Interviewer: The target is a NIPSNAP family protein from Oricola: MLYEMRVYEHVEGCADKVRQRFIEEVVPRLPGHGIELLGVFTDADSGMLTYLTRYEDEEARDKAWASFGGDEGWKAAKAASEANGPLIAKQHKTVLKPLVPGLPNS

The starting nanobody, numbered sequentially like the target, is: QVQLVESGGGLVQAGGSLRLSCTASGRPVISLVSAWFRQAPGKERDRVSAIYWFDGYTWYHDSVKGRFTISRDNAKNTVYLQMNSLKPEDTAVYYCAALLMVSGGPRYYEYYWGQGTQVTVSS

This is the structural model for those sequences.
């Protein structure tokens, strides 16, 4: 099992838009692309969106995100939301190793 | 299975009020976002209002801001739309939608839609 944390550095003034788009457009699409969402958070100080995902392995992760990137509904939602510029300045991706097995959300 | 059921629609005079309810049946859990949409004859379906689980943030279309209030009662699995100062242009079929996960079902969130309730505002 491969675990990954992603953090989105939002463009100034776009924190709410990043969160709302993620909830409305990303969350419901993830299962159809084989992306298991373990948790979604905002950093309490910065407001940066932070979320955890799980995959069989690195190949599964790469295939899953390639599949998501090709989703026509997502591409349309992204284009519409970014008509006045990008919402996200940078993504940070961190591969994680679990220390406690059998947590309730598994 | 989960069904969203709208109620509270009807005929009302301009300037009047109605309260719409949207109740989730079955074995629902927390809705991440619940929203009201409306569709007038010959027009596209427009988002009217939304409420988010995370912070209780509410969103309103400019045409209803200050007149409509969205709220929720989690104990009853119900979302409300209080519509005050109604105008003839508010006449439409009102639909609720929710992004939710069903207890005992697939462990992911999906959109669910109600069948709609008619609101008619006479002048």
């Amino acid at each position: 099992m491969l675990y990954e944390m992603r953090v989105y550095e939002h463009v100034e003034g776009c924190a709410d838009k990043v969160r709302q788009r993620f909830i409305e457009e990303v969350v419901p699409r993830l299962p159809g692309h084989g992306i298991e969402l373990l948790g979604v958070f905002t950093d309490a100080d910065s407001g940066m969106l932070t979320y955890l995902t799980r995959y069989e392995d690195e190949e599964a992760r790469d295939k899953a995100w390639a599949s998501f990137g090709g989703d026509e509904g997502w591409k349309a939602a992204k284009a519409a939301s970014e008509a006045n510029g990008p919402l996200i300045a940078k993504q940070h991706k961190t591969v994680l190793k679990p220390l406690v097995p059998g947590l309730p959300n598994s | 299975q989960v069904q969203l059921v709208e109620s509270g629609g009807g005929l009302v005079q301009a300037g009047g009020s109605l309260r719409l309810s949207c109740t989730a049946s079955g074995r629902p859990v927390i809705s991440l976002v619940s929203a009201w949409f409306r569709q007038a004859p010959g027009k596209e379906r427009d988002r009217v209002s939304a409420i988010y689980w995370f912070d209780g943030y509410t969103w309103y279309h400019d045409s209803v801001k200050g007149r409509f209030t969205i709220s929720r009662d989690n104990a009853k699995n119900t979302v409300y739309l209080q519509m005050n100062s109604l105008k003839p242009e508010d006449t439409a079929v009102y639909y609720c939608a929710a992004l939710l996960m069903v207890s005992g079902g697939p462990r992911y969130y999906e959109y669910y839609w109600g069948q709609g309730t008619q609101v008619t505002v006479s002048s």

Designer: All structures and binding effects here are computed, not measured.

Interviewer: Is Tyr108Arg/Tyr111Arg, in the binder's CDR3, likely to strengthen binding?

Designer: No, it probably weakens it. Tyr108 rests on target Pro31, while Tyr111 lies against target Glu24 and Pro28 and hydrogen-bonds to the Glu24 backbone. The variant has no reliable placement. Flexible, charged arginines may be poor replacements for rings facing prolines, though either substitution could be responsible.

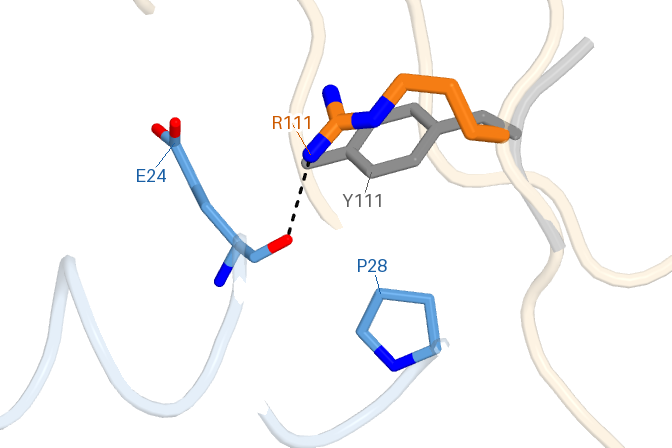
Tyr111Arg beside target Glu24 and Pro28, with the old side chain gray, the new one orange and target residues blue. Dashes in these pictures mark polar contacts in a single prediction; the discussion ignores those that don't recur across predictions.

Interviewer: Should I expect Phe54Trp, in CDR2, to boost binding?

Designer: No, expect a decline. Phe54 leans on target Arg19. With tryptophan the binding geometry becomes uncertain, perhaps because the larger ring doesn't fit there.

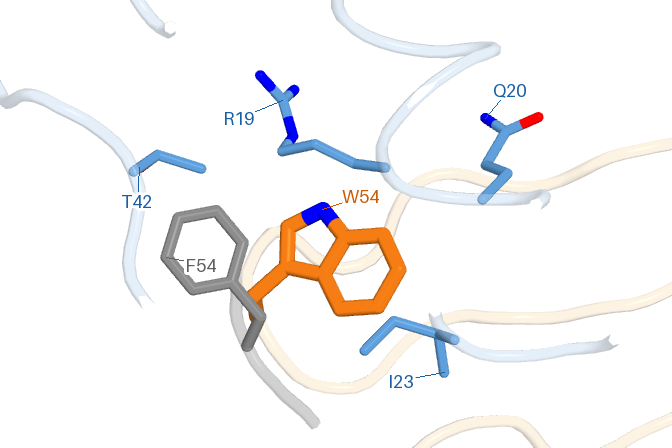
Phe54Trp with target Arg19, Gln20, Ile23 and Thr42.

Interviewer: Say we engineer Leu99Phe into CDR3. Gain, loss, or no real change?

Designer: A large predicted loss. Leu99 nestles against target Ile23 and Pro28, and the variant finds no convincing arrangement. Both side chains are hydrophobic, so shape is the likelier problem.

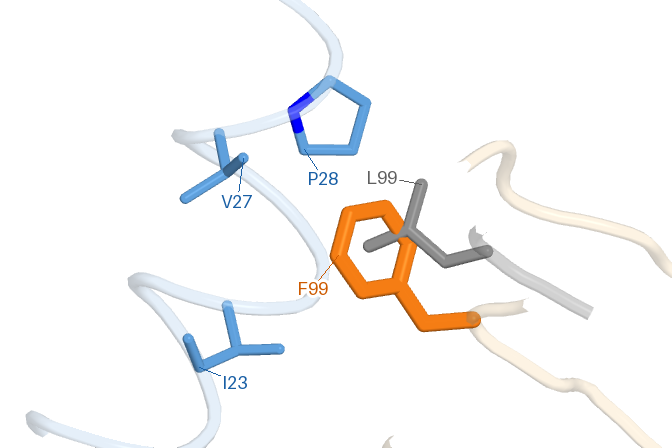
Leu99Phe with target Ile23, Val27 and Pro28.

Interviewer: Is Leu32Trp, in CDR1, likely to strengthen binding?

Designer: No, it probably weakens it greatly. Leu32 only grazes target Ile23 and Val27, which might suggest spare room. But tryptophan leaves the complex poorly defined and may simply be too bulky.

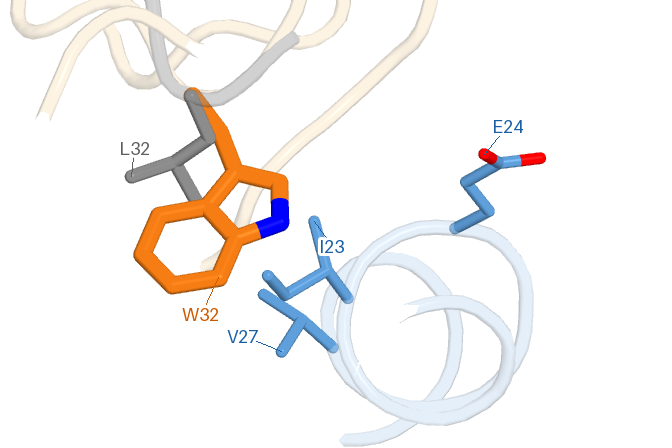
Leu32Trp overlaid on the baseline pose, near target Ile23, Glu24 and Val27.

Interviewer: Should I expect a boost from Asp55Leu, in CDR2?

Designer: No, expect a steep decline. Asp55 forms a salt bridge with target Arg19. Leucine cannot pair with that charge, which plausibly explains why no dependable binding mode emerges.

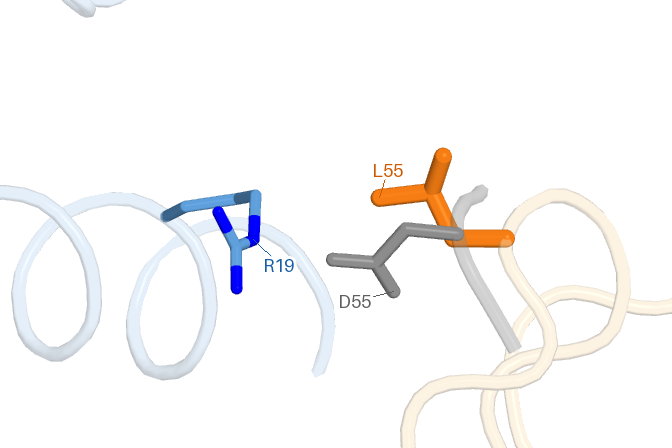
Asp55Leu overlaid on the baseline pose, beside target Arg19.

Interviewer: Say we put Ser31Pro/Ser34Thr into CDR1. Gain, loss, or no change?

Designer: A large predicted loss, with no reliable placement. Neither serine touches the target consistently, so contacts don't explain it. Proline restricts the backbone and threonine adds a branch, and either might distort the loop.

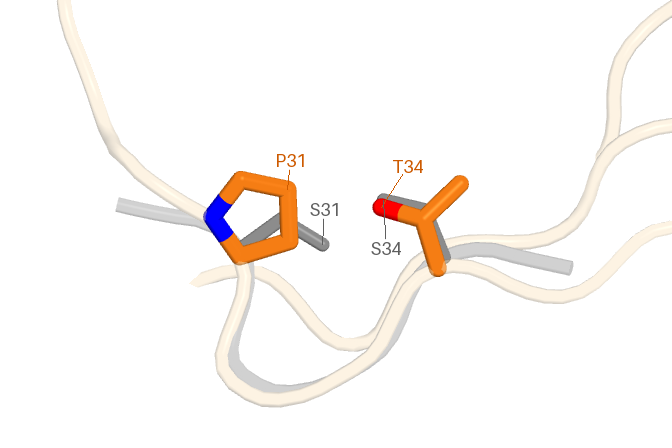
Ser31Pro/Ser34Thr, with no target residue close enough to be drawn.

Interviewer: Is Tyr52Arg/Arg107Asn likely to strengthen binding?

Designer: No, it probably weakens it sharply. Tyr52, in CDR2, lies against target Gln20 and Glu24 and hydrogen-bonds to the latter. Arg107, in CDR3, hydrogen-bonds to target Asn105. The variant's position is unresolved. Arginine might complement a glutamate, but it lacks tyrosine's ring, and the simultaneous change at 107 prevents assigning blame.

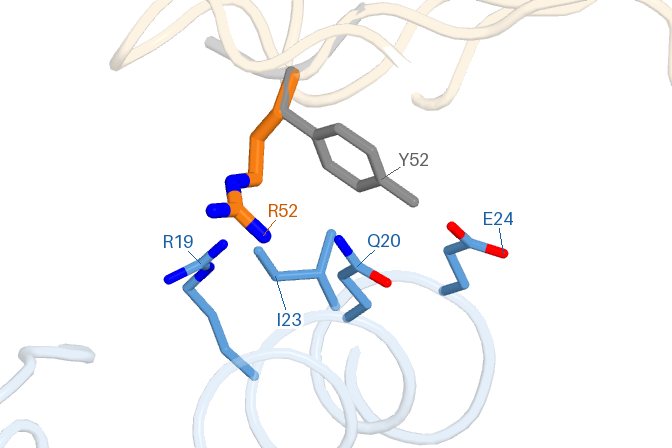
Tyr52Arg overlaid on the baseline pose, with target Arg19, Gln20, Ile23 and Glu24.

Interviewer: Should I expect Tyr111Phe to boost binding?

Designer: No, expect a steep decline. The variant has no trustworthy fit, although only a hydroxyl is removed. That suggests the hydrogen bond to the target's Glu24 backbone matters, and that a ring against Glu24 and Pro28 isn't enough.

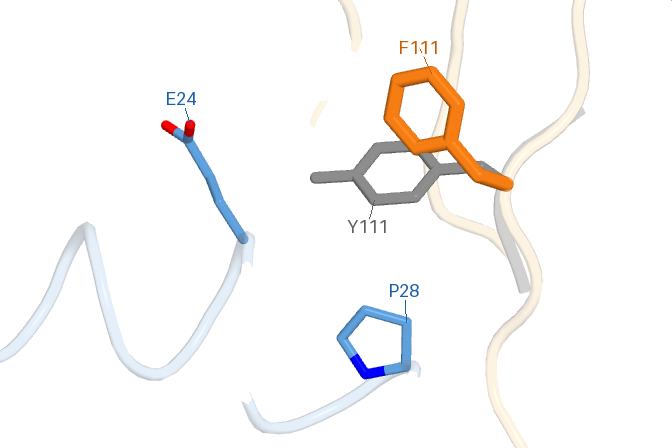
Tyr111Phe overlaid on the baseline pose, beside target Glu24 and Pro28.

Interviewer: Say we introduce Tyr57Trp/Tyr111Trp. Gain, loss, or no change?

Designer: A predicted gain, and this becomes the baseline. In CDR2, Tyr57 lies on target Gln20, whereas Trp57 reaches target Asp16. Trp111 keeps the backbone hydrogen bond and the contacts with target Glu24 and Pro28, as befits a broad ring with an NH donor. Binder Tyr52 also gains a hydrogen bond to target Gln20, and both it and Phe54 now meet target Ile23. Neither tryptophan can be credited alone.

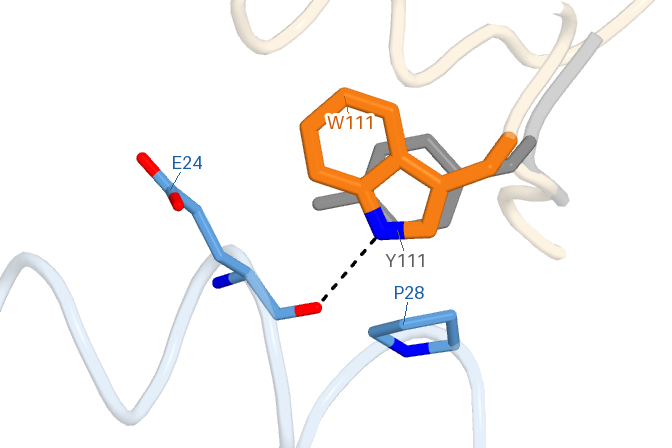
Tyr111Trp with target Glu24 and Pro28.

Interviewer: Is Val33Ile/Tyr52Leu likely to strengthen binding?

Designer: No, it probably weakens it greatly, leaving no clear binding mode. Val33, in CDR1, just brushes target Ile23 and Glu24. Tyr52 now touches target Ile23 and hydrogen-bonds to Gln20 and Glu24. Leucine's side chain cannot make those bonds, a plausible cause, though the larger isoleucine may contribute.

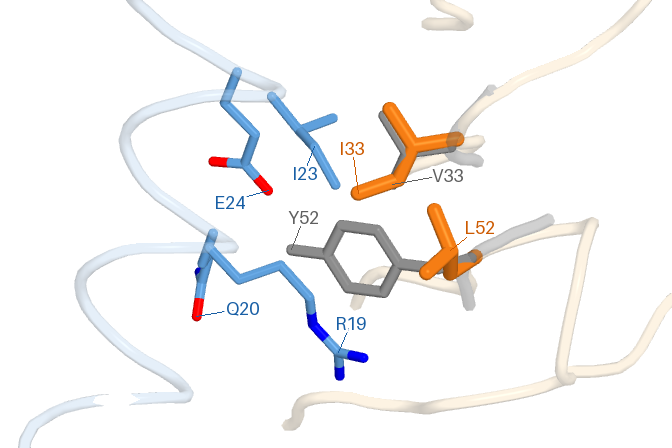
Val33Ile/Tyr52Leu with target Arg19, Gln20, Ile23 and Glu24.

Interviewer: Should I expect a boost from Val33Ser?

Designer: No, expect a decline. Serine skims target Ile23 and Glu24 just as valine does, and binder Asp55 even recovers its salt bridge to target Arg19, missing in the current baseline. The contacts don't explain the result, though valine may support the loop better.

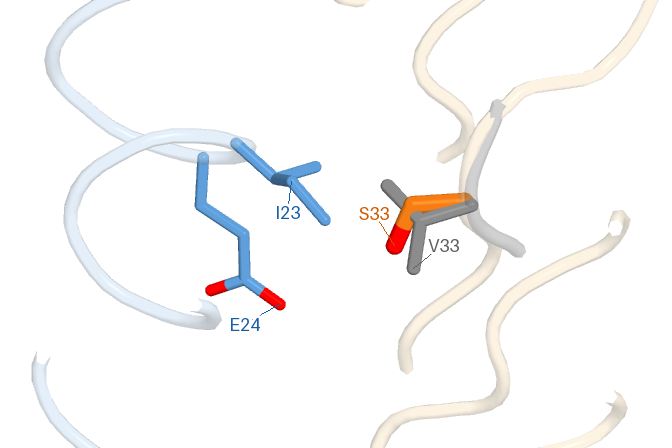
Val33Ser beside target Ile23 and Glu24.

Interviewer: Say we engineer Pro106Arg/Tyr108Trp into CDR3. Gain, loss, or no change?

Designer: A predicted gain, and both are carried forward. Where Tyr108 meets only target Pro31, Trp108 covers Val27, Pro31 and Leu37 and hydrogen-bonds to the Val27 backbone. A large ring with a donor seems suited to this hydrophobic patch. Pro106 has no steady contact and Arg106 only grazes target Pro31, but their effect isn't separated from the tryptophan's.

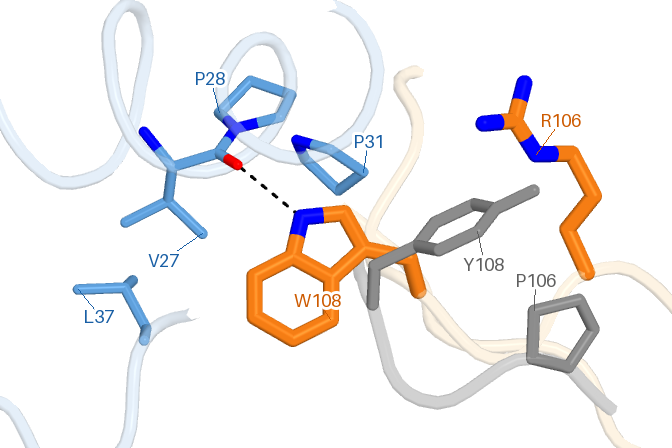
Pro106Arg/Tyr108Trp with target Val27, Pro28, Pro31 and Leu37.

Interviewer: Is the neighboring Tyr109Gln likely to strengthen binding?

Designer: No, it probably weakens it sharply. Tyr109 rests against target Val27, and with glutamine the placement becomes unreliable. A polar amide presumably covers that hydrophobic surface less well than a ring.

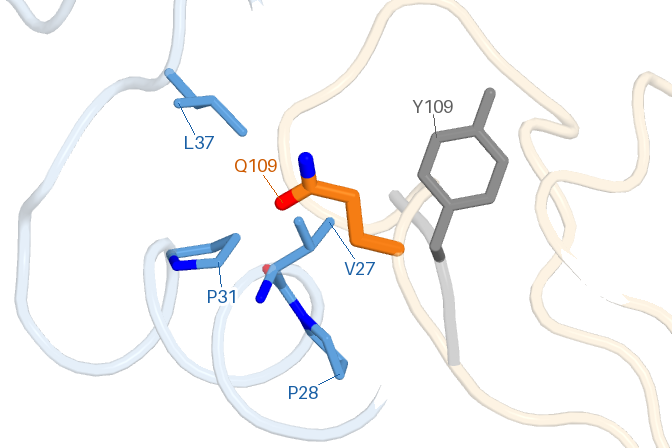
Tyr109Gln with target Val27, Pro28, Pro31 and Leu37.

Interviewer: Should I expect Val33Lys/Trp111Tyr to boost binding?

Designer: No, expect a steep decline, with no settled geometry. Lysine puts a long, charged chain where valine lightly meets target Ile23 and Glu24. Tyrosine shrinks the ring against target Glu24 and Pro28. Since tyrosine makes the same contacts in the starting design, I suspect lysine, but this step doesn't isolate it.

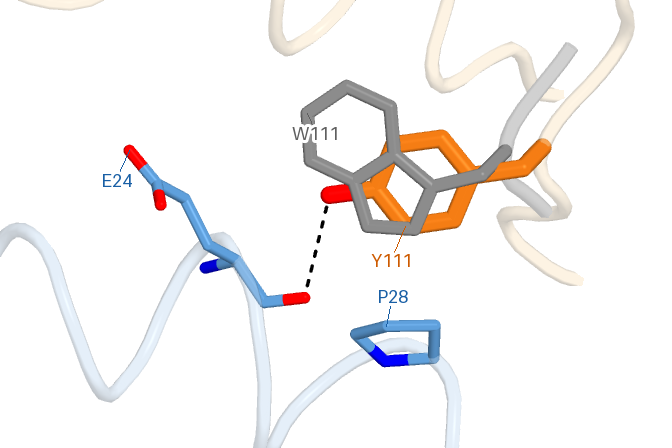
Trp111Tyr beside target Glu24 and Pro28.

Interviewer: Say we introduce Ser31Val. Gain, loss, or no change?

Designer: A predicted gain, giving a new baseline. Neither residue touches the target consistently, so the effect is presumably indirect, perhaps through CDR1's shape. Binder Tyr52 now presses on target Glu24 but loses its hydrogen bond to Gln20, and Asp55 pairs with target Arg19. Binder Phe54 and Tyr109 lose contact with target Arg19 and Val27, respectively. That mixed exchange doesn't clearly explain the gain.

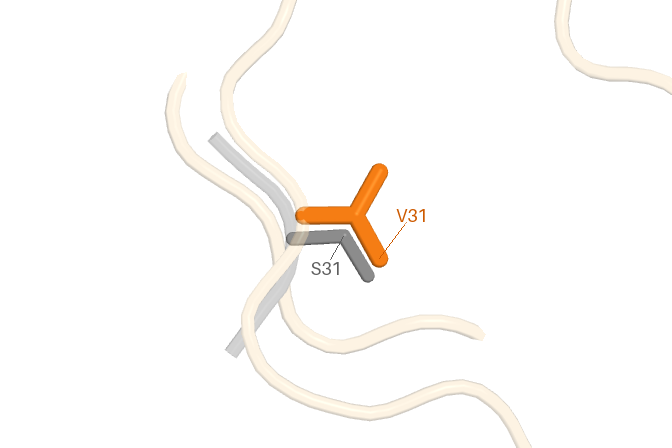
Ser31Val, with no target residue close enough to be drawn.

Interviewer: Is Trp111Leu likely to strengthen binding?

Designer: No, it probably weakens it greatly, and no credible fit emerges. Leucine offers neither a flat ring for target Glu24 and Pro28 nor a side-chain donor for the Glu24 backbone. Taken with phenylalanine's result, this suggests hydrophobicity alone is insufficient here.

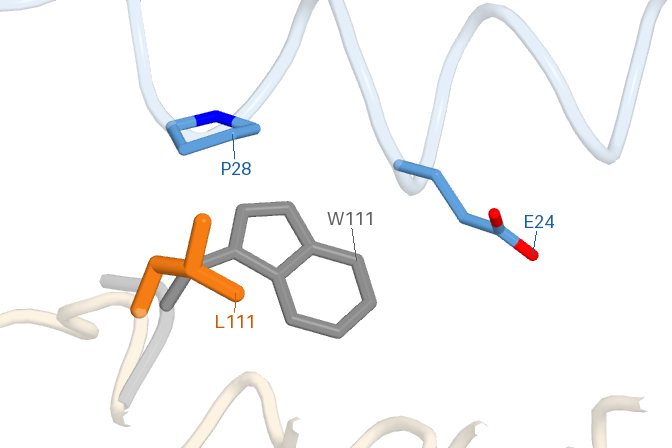
Trp111Leu overlaid on the baseline pose, beside target Glu24 and Pro28.

Interviewer: Should I expect a boost from Glu110Gly, in CDR3?

Designer: No, expect a steep decline. Both residues only skim target Pro28. Binder Tyr109 gains contact with target Val27 and Leu37, but Leu32, Trp57 and Trp59 lose their contacts with target Ile23, Asp16 and Gln20, respectively. Glycine may loosen the loop and shift how the whole nanobody sits.

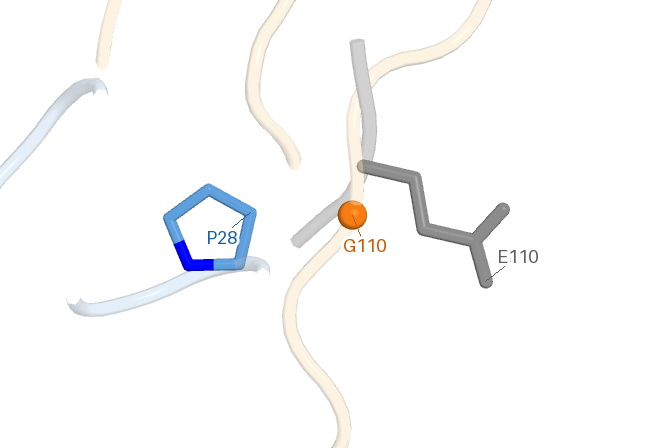
Glu110Gly beside target Pro28.

Interviewer: Say we put Leu99Phe into this baseline. Gain, loss, or no change?

Designer: Again a large predicted loss, with the complex poorly defined. Leu99 still sits against target Ile23 and Pro28, and the intervening substitutions apparently make no room for a rigid ring.

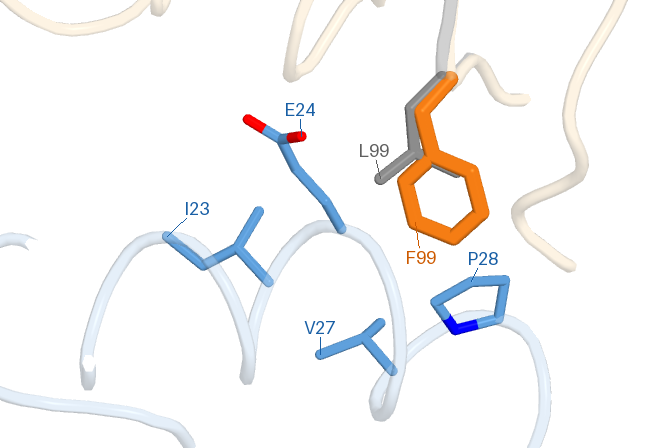
Leu99Phe overlaid on the baseline pose, with target Ile23, Glu24, Val27 and Pro28.

Interviewer: Is Trp53Ser/Glu110Gly likely to strengthen binding?

Designer: No, it probably weakens it. Position 53, in CDR2, makes no steady target contact either way, and position 110 loses its light touch on target Pro28. Binder Tyr109 regains target Val27, but Leu32 leaves target Ile23, Tyr52 leaves target Gln20, and Trp108 loses its hydrogen bond to the target's Val27 backbone. The decline is milder than with Glu110Gly alone, for reasons the contacts don't reveal.

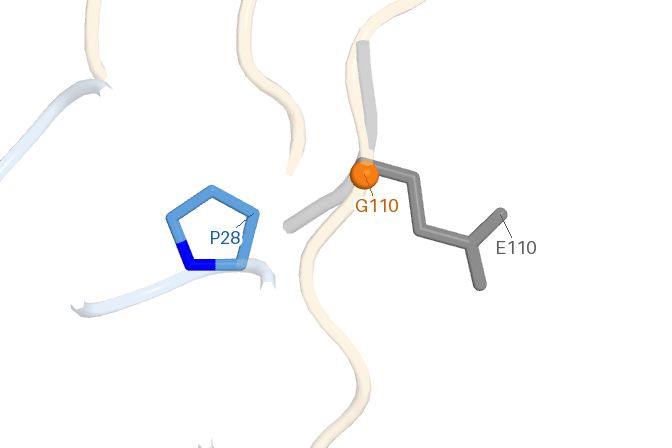
Glu110Gly beside target Pro28.

Interviewer: Which design comes out best overall?

Designer: The one carrying Ser31Val/Tyr57Trp/Pro106Arg/Tyr108Trp/Tyr111Trp. It is predicted to bind far better than the start, with moderate confidence in the modelled interface.

Its sequence is: QVQLVESGGGLVQAGGSLRLSCTASGRPVIVLVSAWFRQAPGKERDRVSAIYWFDGWTWYHDSVKGRFTISRDNAKNTVYLQMNSLKPEDTAVYYCAALLMVSGGRRWYEWYWGQGTQVTVSS

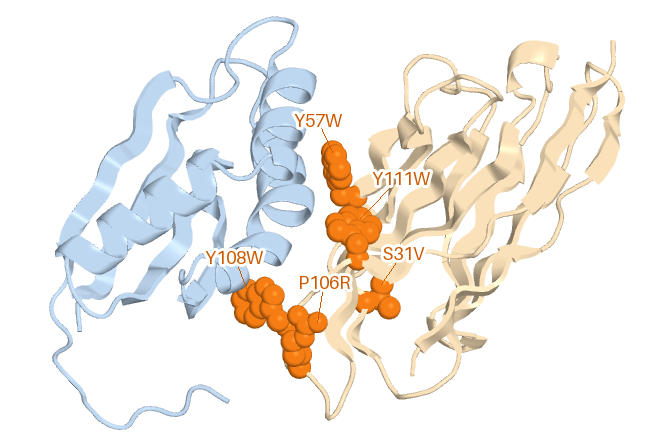
The whole final complex, with the target pale blue, the binder pale orange and side chains that differ from the start as orange spheres.

Interviewer: What does this target want from a binder?

Designer: The predictions favor covering its helical surface from Asp16 to Pro31, plus strand residue Leu37. In CDR3, they favor large rings that can donate hydrogen bonds: Trp108 over target Val27, Pro31 and Leu37, and Trp111 over target Glu24 and Pro28, each bonding to the target backbone. Around target Ile23, they favor the binder's aliphatic Leu32, Val33 and Leu99.

In CDR2, the favored aromatics are Tyr52, hydrogen-bonded to target Glu24, Phe54 against target Ile23, and Trp57 along target Asp16, Arg19 and Gln20, with Trp59 also on Gln20. Complementary charges complete the modelled interface: binder Asp55 with target Arg19, and framework Arg47 with target Glu24 and Glu25.

The predictions also favor keeping Val31, Tyr109 and Glu110, despite their limited direct contact. They argue against bulkier rings at binder positions 32, 54 and 99, losing the charge at 55 or the donor at 111, glycine at 110, and trading interface aromatics for flexible polar side chains.